# Reshaping a nanobody against YhbQ

A glutamate, acidic and able to accept several hydrogen bonds, projects from a helix of the UPF0213 protein YhbQ of Escherichia coli O139:H28. That helix, the neighbouring strands and a loop form the site considered here.

Target sequence: MTPWFLYLIRTADNKLYTGITTDVERRYQQHQSGKGAKALRGKGELTLAFSAPVGDRSLALRAEYRVKQLTKRQKERLVAESAGFAELLSSLQTPEIKSD

Starting nanobody: QVQLVESGGGLVQAGGSLRLSCAASGLTFKINTMAWFRRAPGKEREFVAAISPSGDTTYYADSVKGRFTISRDHAKNTVSLQMNSLRPEDTAVYYCAATVWHPAGAIRRPEPYKYWGQGTRVTVSA

The two are predicted to dock like this:
């Protein structure tokens, strides 16, 4: 079973784009070739600044939403300190008691 | 198809040096963390060194720190391990490995690494 990954792509003008995928290499190449996100088109050379497994699609979507809310500085902290992302994931995994 | 091919192993006297090389093909080299692991006879695979996709950050096992240097060459899609001041306990099969995981956190464990080479044997005689 392949987990979903959350990734950050850095643009040539030093902005960080948040995405999720089950195949980081394929998605990165789509973005670099201009066949991915509209926001990344024409942004020059792209680098992969961060990539980490999340889990299932539902958790990955929640993680993506949360990370997109972060400031540039907060995203840079995730790039520099993997413990921050682990903490973010932990906060998203509040157990939902199975509905009866 | 991804291939990682190690070379440069051999027999060397204690105190000597060797340089290992790992040629990578079939993957997007510049986005992968590259690492070296080793396995001595009868032991589990252990982390040796890793280098971030950009090459700006390197990591070493305590047992090799100061003696081994990892580097990467994006033009040639290779990662290298310069091994100086070799000791008999460095005798092992050395493996090259690659992952798209961010290097922080879990790079010292084998689980994040998706691709592995076949290994190159290093023997250090007393």
């Amino acid at each position: 079973m392949t987990p979903w990954f959350l990734y950050l792509i850095r643009t040539a003008d030093n902005k960080l784009y948040t995405g999720i995928t089950t195949d980081v290499e394929r998605r990165y190449q789509q973005h670099q070739s201009g066949k991915g996100a509209k926001a990344l088109r024409g942004k020059g050379e792209l680098t992969l600044a961060f990539s980490a497994p999340v889990g299932d699609r539902s958790l990955a979507l929640r993680a993506e939403y949360r990370v997109k809310q972060l400031t540039k500085r907060q995203k840079e902290r995730l790039v520099a300190e993997s413990a921050g992302f682990a903490e973010l994931l932990s906060s998203l995994q509040t157990p939902e008691i199975k509905s009866d | 198809q991804v291939q990682l091919v190690e070379s440069g192993g051999g027999l060397v006297q204690a105190g000597g040096s060797l340089r290992l090389s790992c040629a990578a093909s079939g993957l997007t080299f510049k986005i992968n963390t590259m690492a070296w692991f080793r396995r001595a006879p009868g032991k589990e695979r252990e982390f040796v060194a890793a280098i971030s996709p950009s090459g700006d950050t390197t990591y070493y096992a305590d047992s090799v720190k100061g003696r081994f240097t990892i580097s990467r060459d994006h033009a040639k899609n290779t990662v290298s391990l310069q091994m100086n001041s070799l000791r008999p306990e460095d005798t092992a099969v050395y493996y090259c490995a690659a992952t798209v995981w961010h290097p922080a956190g879990a790079i010292r464990r084998p689980e994040p690494y998706k691709y592995w080479g076949q290994g190159t044997r290093v023997t250090v005689s007393a």

Every verdict on binding comes from scoring predicted structures, so neither structures nor outcomes are measured. Residues are numbered sequentially along each chain, without an antibody scheme. Substitutions are always in the binder, and each mutant is compared with the parent, the best design so far.

## 1. N32Y and G105R

Q: N32 in CDR1 makes no steady contact, while the backbone of G105 in CDR3 hydrogen-bonds to target S82. Is the N32Y/G105R mutant worth synthesizing for tighter binding?

A: Yes, the prediction says it likely is, and it becomes the parent. Y32 packs against target E25 and hydrogen-bonds to it, while R105 loses the S82 bond. The tyrosine is a plausible source of the gain, though the two effects are not separated.

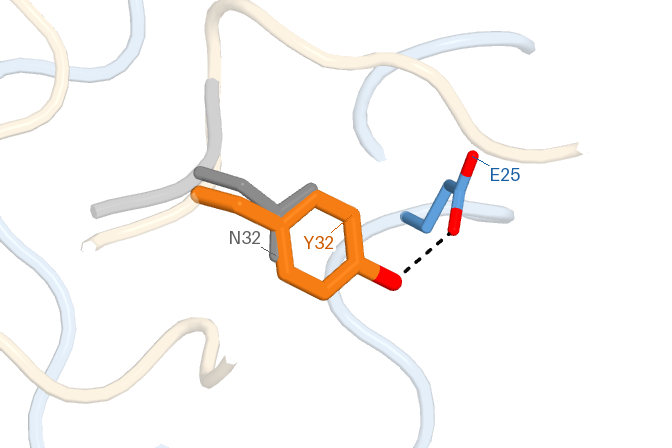
N32Y beside target E25, with the old side chain gray, the new one orange and the target blue. These views use one predicted model apiece and draw its polar contacts as dashes; the discussion ignores those that don't recur across predictions.

## 2. I31Y and V100Y

Q: I31 in CDR1 rests against target E25, Y28 and L48. V100 in CDR3 touches target V24 and bonds through its backbone to S51. Is binding better after I31Y and V100Y, or not?

A: Not. It is predicted to be far worse. No reliable pose emerges, perhaps because these spots cannot accommodate aromatic rings.

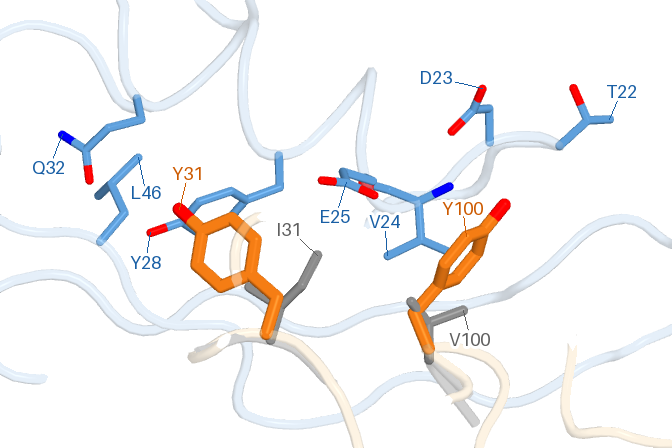
I31Y and V100Y overlaid on the parent's pose, near target V24, E25 and Y28.

## 3. H102P and A104H

Q: In CDR3, H102 lies against target F50 and S51, pairs backbones with S51 and hydrogen-bonds to the V79 backbone. A104 grazes target S82. Is binding worse or better with H102P and A104H?

A: Far worse, as modelled. The binder cannot be placed with confidence. Proline lacks an amide hydrogen and may break the backbone pairing.

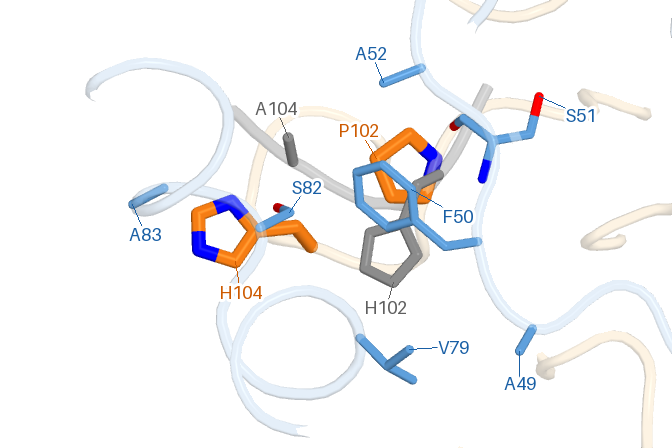
H102P and A104H near target F50, S51, V79 and S82.

## 4. Y32T

Q: Y32 both packs against target E25 and hydrogen-bonds to it. Does the Y32T mutant bind less well than the parent?

A: Yes, far less well in the prediction. No convincing complex forms, probably because threonine is too short to reach the glutamate as tyrosine does.

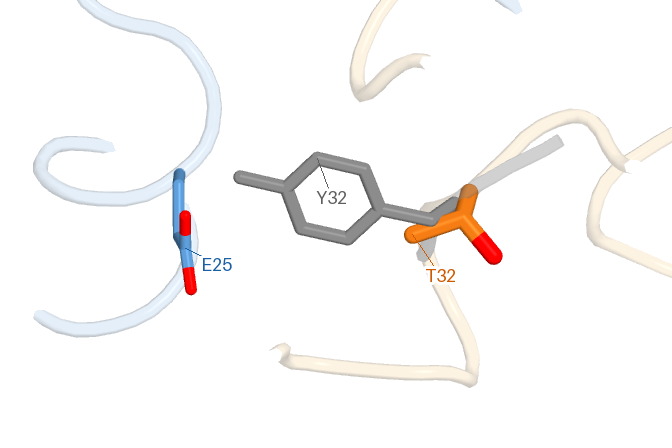
Y32T beside target E25.

## 5. K30W and W101N

Q: K30 in CDR1 contacts target Y28 and forms a salt bridge with E45. W101 in CDR3 covers target F5 and P53. Is K30W/W101N worth making for tighter binding?

A: No, it is expected to bind far worse. Its pose is uncertain. Losing the positive charge, the hydrophobic cover or both could be responsible.

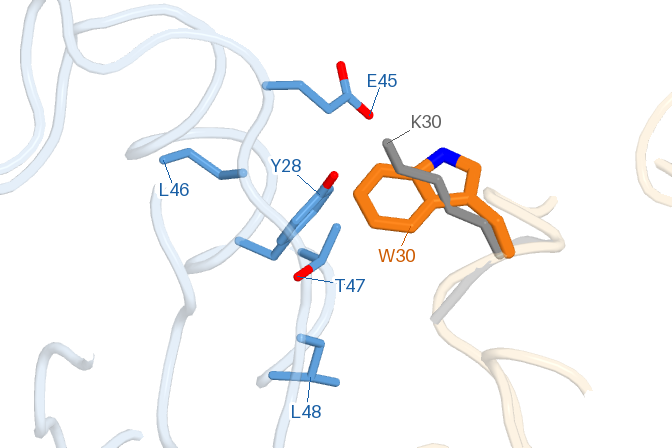
K30W overlaid on the parent's pose, near target Y28 and E45.

## 6. Y32P and H102L

Q: Y32 holds target E25, and H102 meets target F50, S51 and V79. Is binding better after Y32P and H102L, or not?

A: Not. Computed binding is far worse. The binder finds no settled position, possibly because neither new side chain can hydrogen-bond.

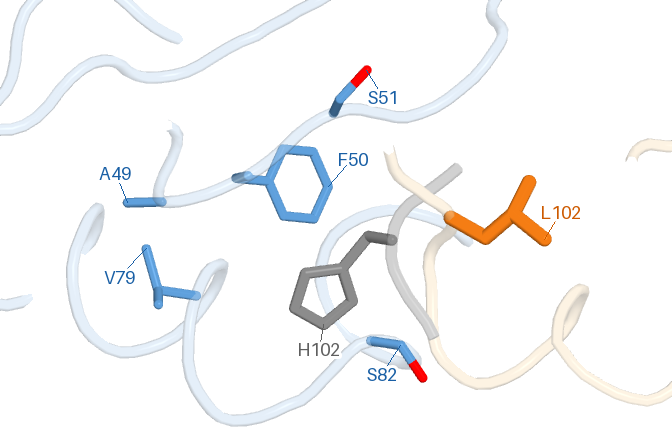
H102L overlaid on the parent's pose, near target F50, S51 and V79.

## 7. A104S

Q: A104 only brushes target S82. Is binding worse or better with A104S?

A: Better, by prediction, and S104 is carried forward. Serine touches S82 just as lightly, so the contacts do not explain the gain.

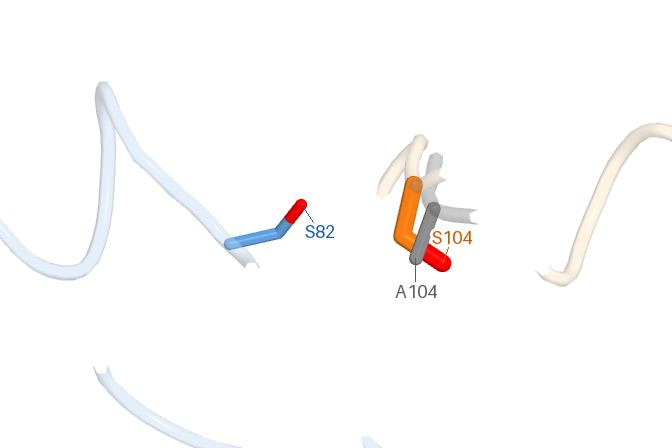
A104S beside target S82.

## 8. H102T

Q: H102 packs against target F50 and bonds to the backbones of S51 and V79. Does the H102T mutant bind less well than the parent?

A: No, it is predicted to bind better and becomes the parent. T102 keeps the packing and backbone pairing, rests on target S51, and trades the V79 bond for another to the S51 backbone. Threonine favors extended backbones, and its short hydroxyl arm likely suits this strand.

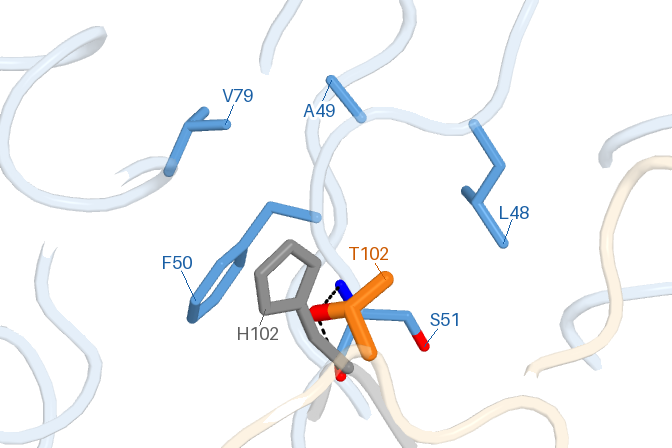
H102T near target F50, S51 and V79.

## 9. T28H

Q: Binder T28 in CDR1 hydrogen-bonds to target E25 and Q29 and packs against target E25 and Y28. Is T28H worth synthesizing for tighter binding?

A: No, modelled binding is far worse. Histidine keeps most contacts, including a backbone bond to E25, and binder P103 gains target A52 and S82. However, the side-chain bond to E25 disappears, suggesting that the hydroxyl matters.

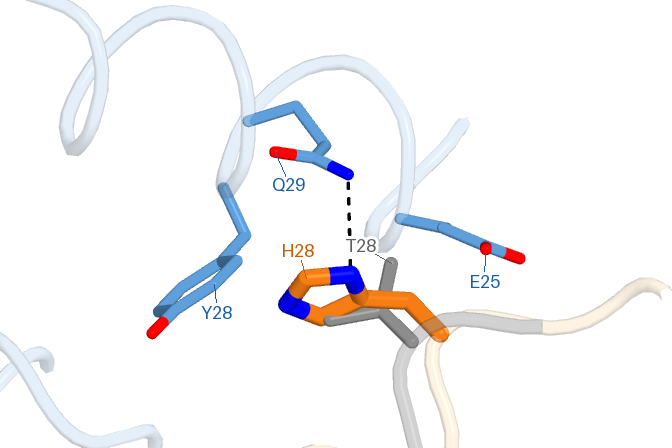
T28H among target E25, Y28 and Q29.

## 10. T102P and S104G

Q: T102 touches target F50 and bonds twice to the S51 backbone, while S104 skims target S82. Is binding better after T102P and S104G, or not?

A: Not. The prediction is far worse. No dependable pose appears, and proline at 102 again plausibly disrupts the backbone pairing.

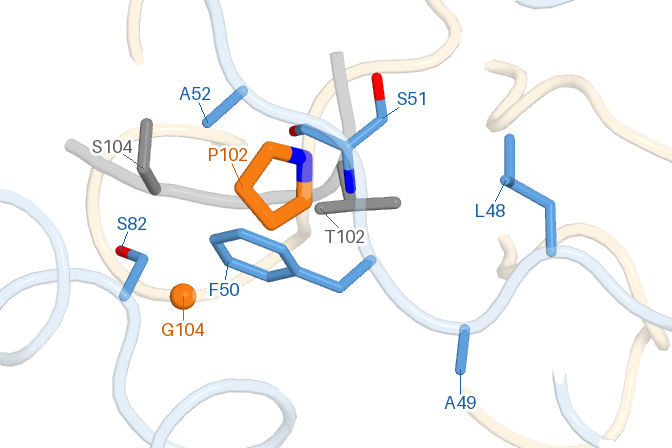
T102P and S104G near target F50, S51 and S82.

## 11. K30R and V100T

Q: K30 bonds to target Y28, E45 and the L46 backbone. V100 touches target F5 and V24 and bonds to S51. Is binding worse or better with K30R and V100T?

A: Far worse, as computed. R30 preserves lysine's bonds, but T100 retains only V24, and binder T102 stops packing against S51. A polar group in a hydrophobic spot is the likelier cause, though neither substitution is tested alone.

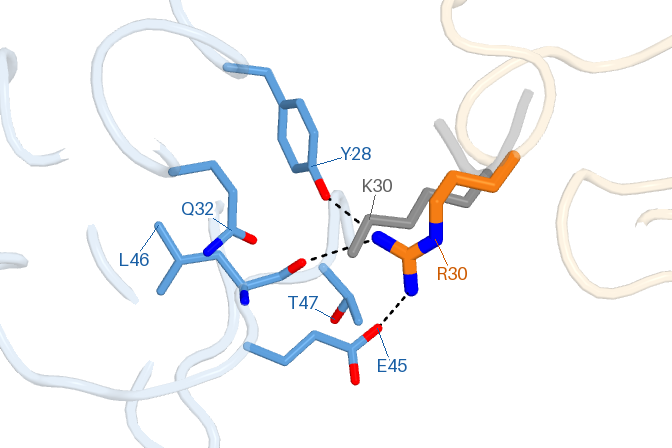
K30R near target Y28, E45 and L46.

## 12. K30V and R105T

Q: K30 bridges to target E45 and hydrogen-bonds to Y28 and L46, while R105 grazes target S82. Does K30V/R105T bind less well than the parent?

A: Yes, predicted binding is weaker. V30 merely rests on target Y28, T105 still grazes S82, and binder I31 gains target V24. The lost salt bridge and hydrogen bonds probably outweigh that gain.

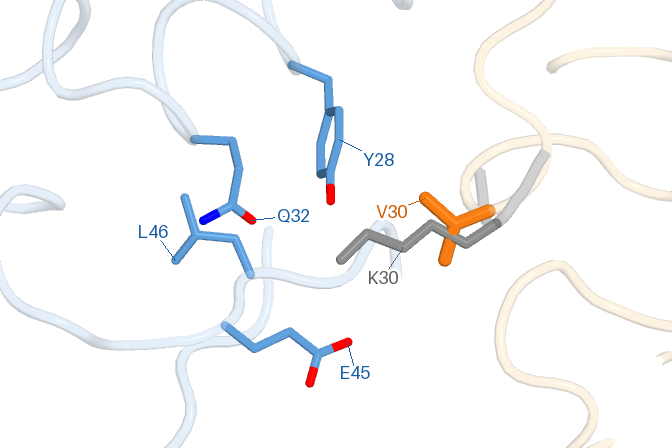
K30V near target Y28, E45 and L46.

## 13. W101I and S104Q

Q: W101 sits against target F5 and P53, and S104 brushes target S82. Is W101I/S104Q worth making for tighter binding?

A: Yes, it is expected to bind better, and both substitutions are kept. I101 holds the same partners, while Q104 has no lasting contact. Binder P103 gains target F50 and A52, although V100 loses target F5 and T102 its packing against S51. The smaller residue at 101 may let the loop resettle, but either substitution could contribute.

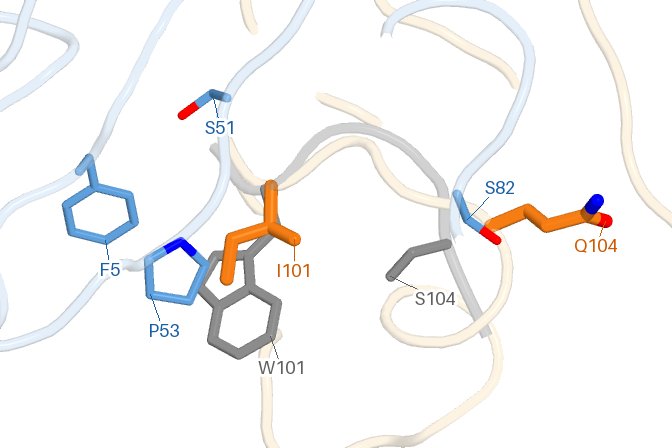
W101I and S104Q near target F5, P53 and S82.

## 14. I31L and V100A

Q: I31 nestles against target E25, Y28 and L48, while V100 contacts target V24 and S51. Is binding better after I31L and V100A, or not?

A: Not. It is modelled as far worse. No trustworthy pose remains. Both residues stay hydrophobic, which suggests that shape matters at one or both positions.

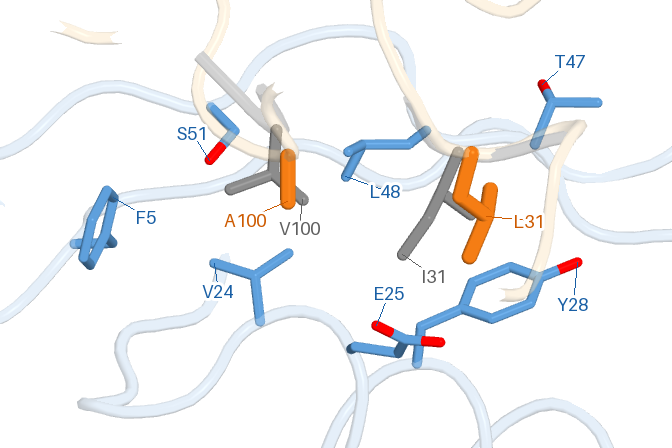
I31L and V100A overlaid on the parent's pose, near target V24, Y28 and L48.

## 15. P103F and R105T

Q: P103 in CDR3 packs against target F50 and A52, and R105 has no steady partner. Is binding worse or better with P103F and R105T?

A: Far worse in the prediction. Yet F103 adds target S82, F85 and A86, T105 brushes S82, and binder Q104 bonds to the target A80 backbone. The contacts do not explain the drop; proline's rigidity may be missed.

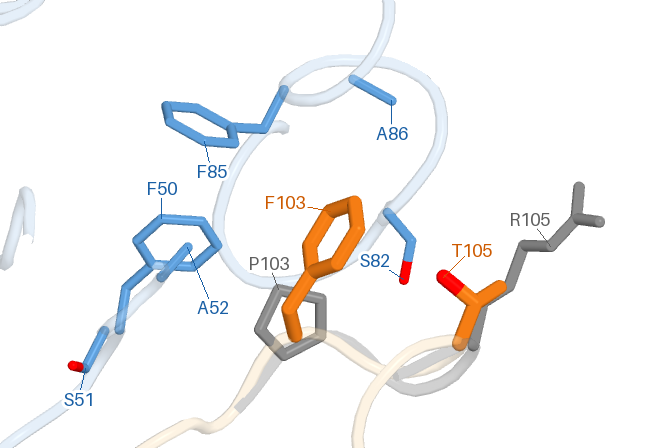
P103F and R105T near target F50, A52, S82 and F85.

## 16. T102F and P103T

Q: T102 contacts target F50 and S51, and P103 lies on target F50 and A52. Does T102F/P103T bind less well than the parent?

A: Yes, computed binding is far weaker. F102 keeps the backbone pairing but moves to target A49 and lacks the hydroxyl bond, while T103 adds target S82. That missing bond or a looser loop could be the cause.

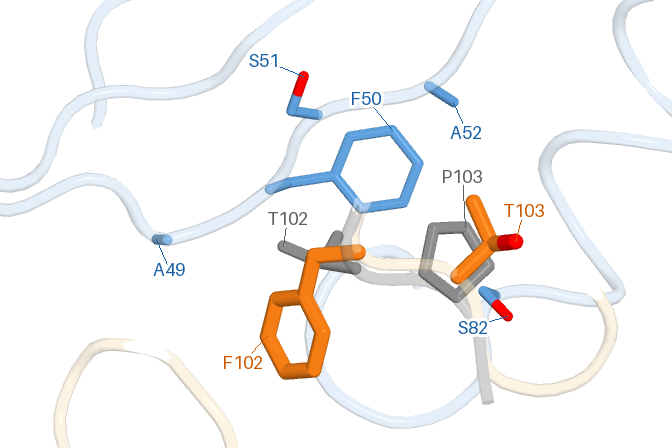
T102F and P103T near target A49, F50, S51 and A52.

## 17. I31R and P103Y

Q: I31 touches target E25, Y28 and L48, and P103 touches target F50 and A52. Is I31R/P103Y worth synthesizing for tighter binding?

A: No, it is predicted to bind far worse. The pose shifts, R31 keeps only target Y28, and binder T28 loses target E25. Y103 adds target S51, S82 and F85, but new CDR3 contacts apparently cannot offset CDR1's losses on the helix.

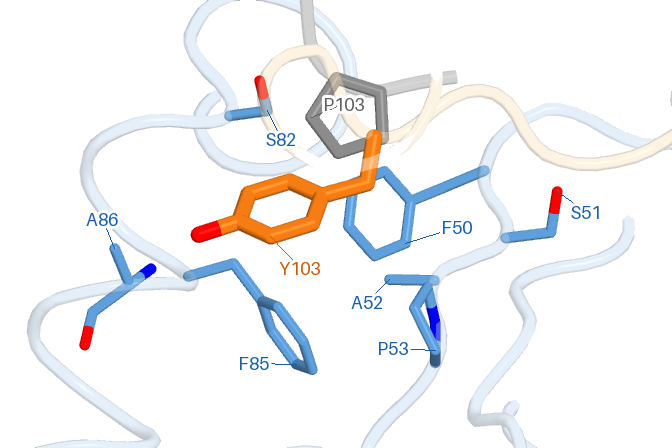
P103Y near target F50, A52, S82 and F85.

## 18. T102M

Q: T102 rests on target F50 and makes two bonds to the S51 backbone. Is binding better after T102M, or not?

A: Not. Expected binding is far worse. M102 keeps only the backbone pairing, and binder P103 loses target F50, though Q104 gains a bond to target S82. Methionine likely cannot replace threonine's hydroxyl or close fit.

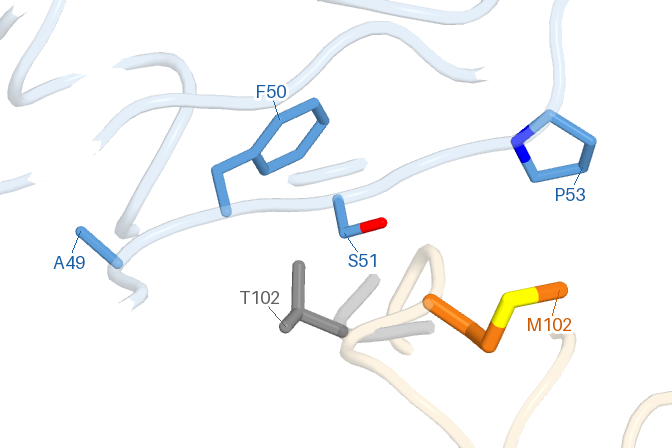
T102M near target A49, F50 and S51.

## 19. Y32V

Q: Y32 leans on target E25 and hydrogen-bonds to it. Is binding worse or better with Y32V?

A: Far worse, as modelled. V32 makes no stable contact, and binder P103 loses target F50 and A52. Like threonine, valine seems too short here.

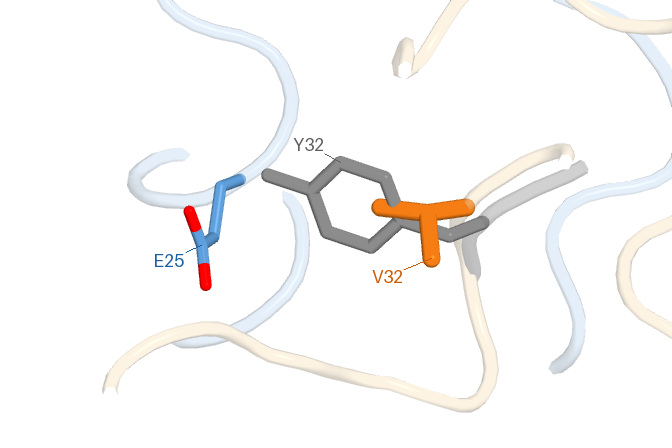
Y32V beside target E25.

## What the target wants

The best design is mutant 13, which carries N32Y, W101I, H102T, A104Q and G105R and is predicted to bind far better than the start, in a confidently modelled complex.

Final sequence: QVQLVESGGGLVQAGGSLRLSCAASGLTFKIYTMAWFRRAPGKEREFVAAISPSGDTTYYADSVKGRFTISRDHAKNTVSLQMNSLRPEDTAVYYCAATVITPQRAIRRPEPYKYWGQGTRVTVSA

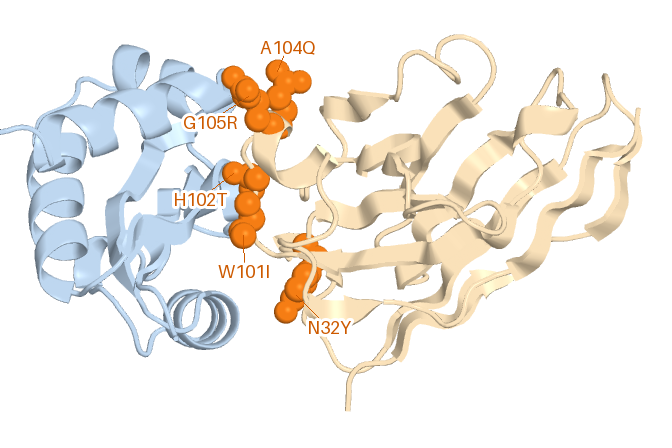
The final complex, with the target pale blue, the binder pale orange and side chains that differ from the start as orange spheres.

In CDR1, the predictions favor threonine at 28 and tyrosine at 32, both hydrogen-bonding to target E25. Between them they favor isoleucine at 31 for packing and lysine at 30 for the salt bridge to target E45.

In CDR3, they favor branched hydrophobic residues at 100 and 101 against target V24, F5 and P53, threonine at 102 along the target S51 backbone, and proline at 103 over target F50 and A52. Positions 104 and 105 end with no steady contact and accept polar residues.

The predictions argue against shortening 32, removing the charge at 30, placing proline or larger hydrophobic residues at 102, and disturbing 28, 31, 100 or 103, even when the replacement touches more of the target.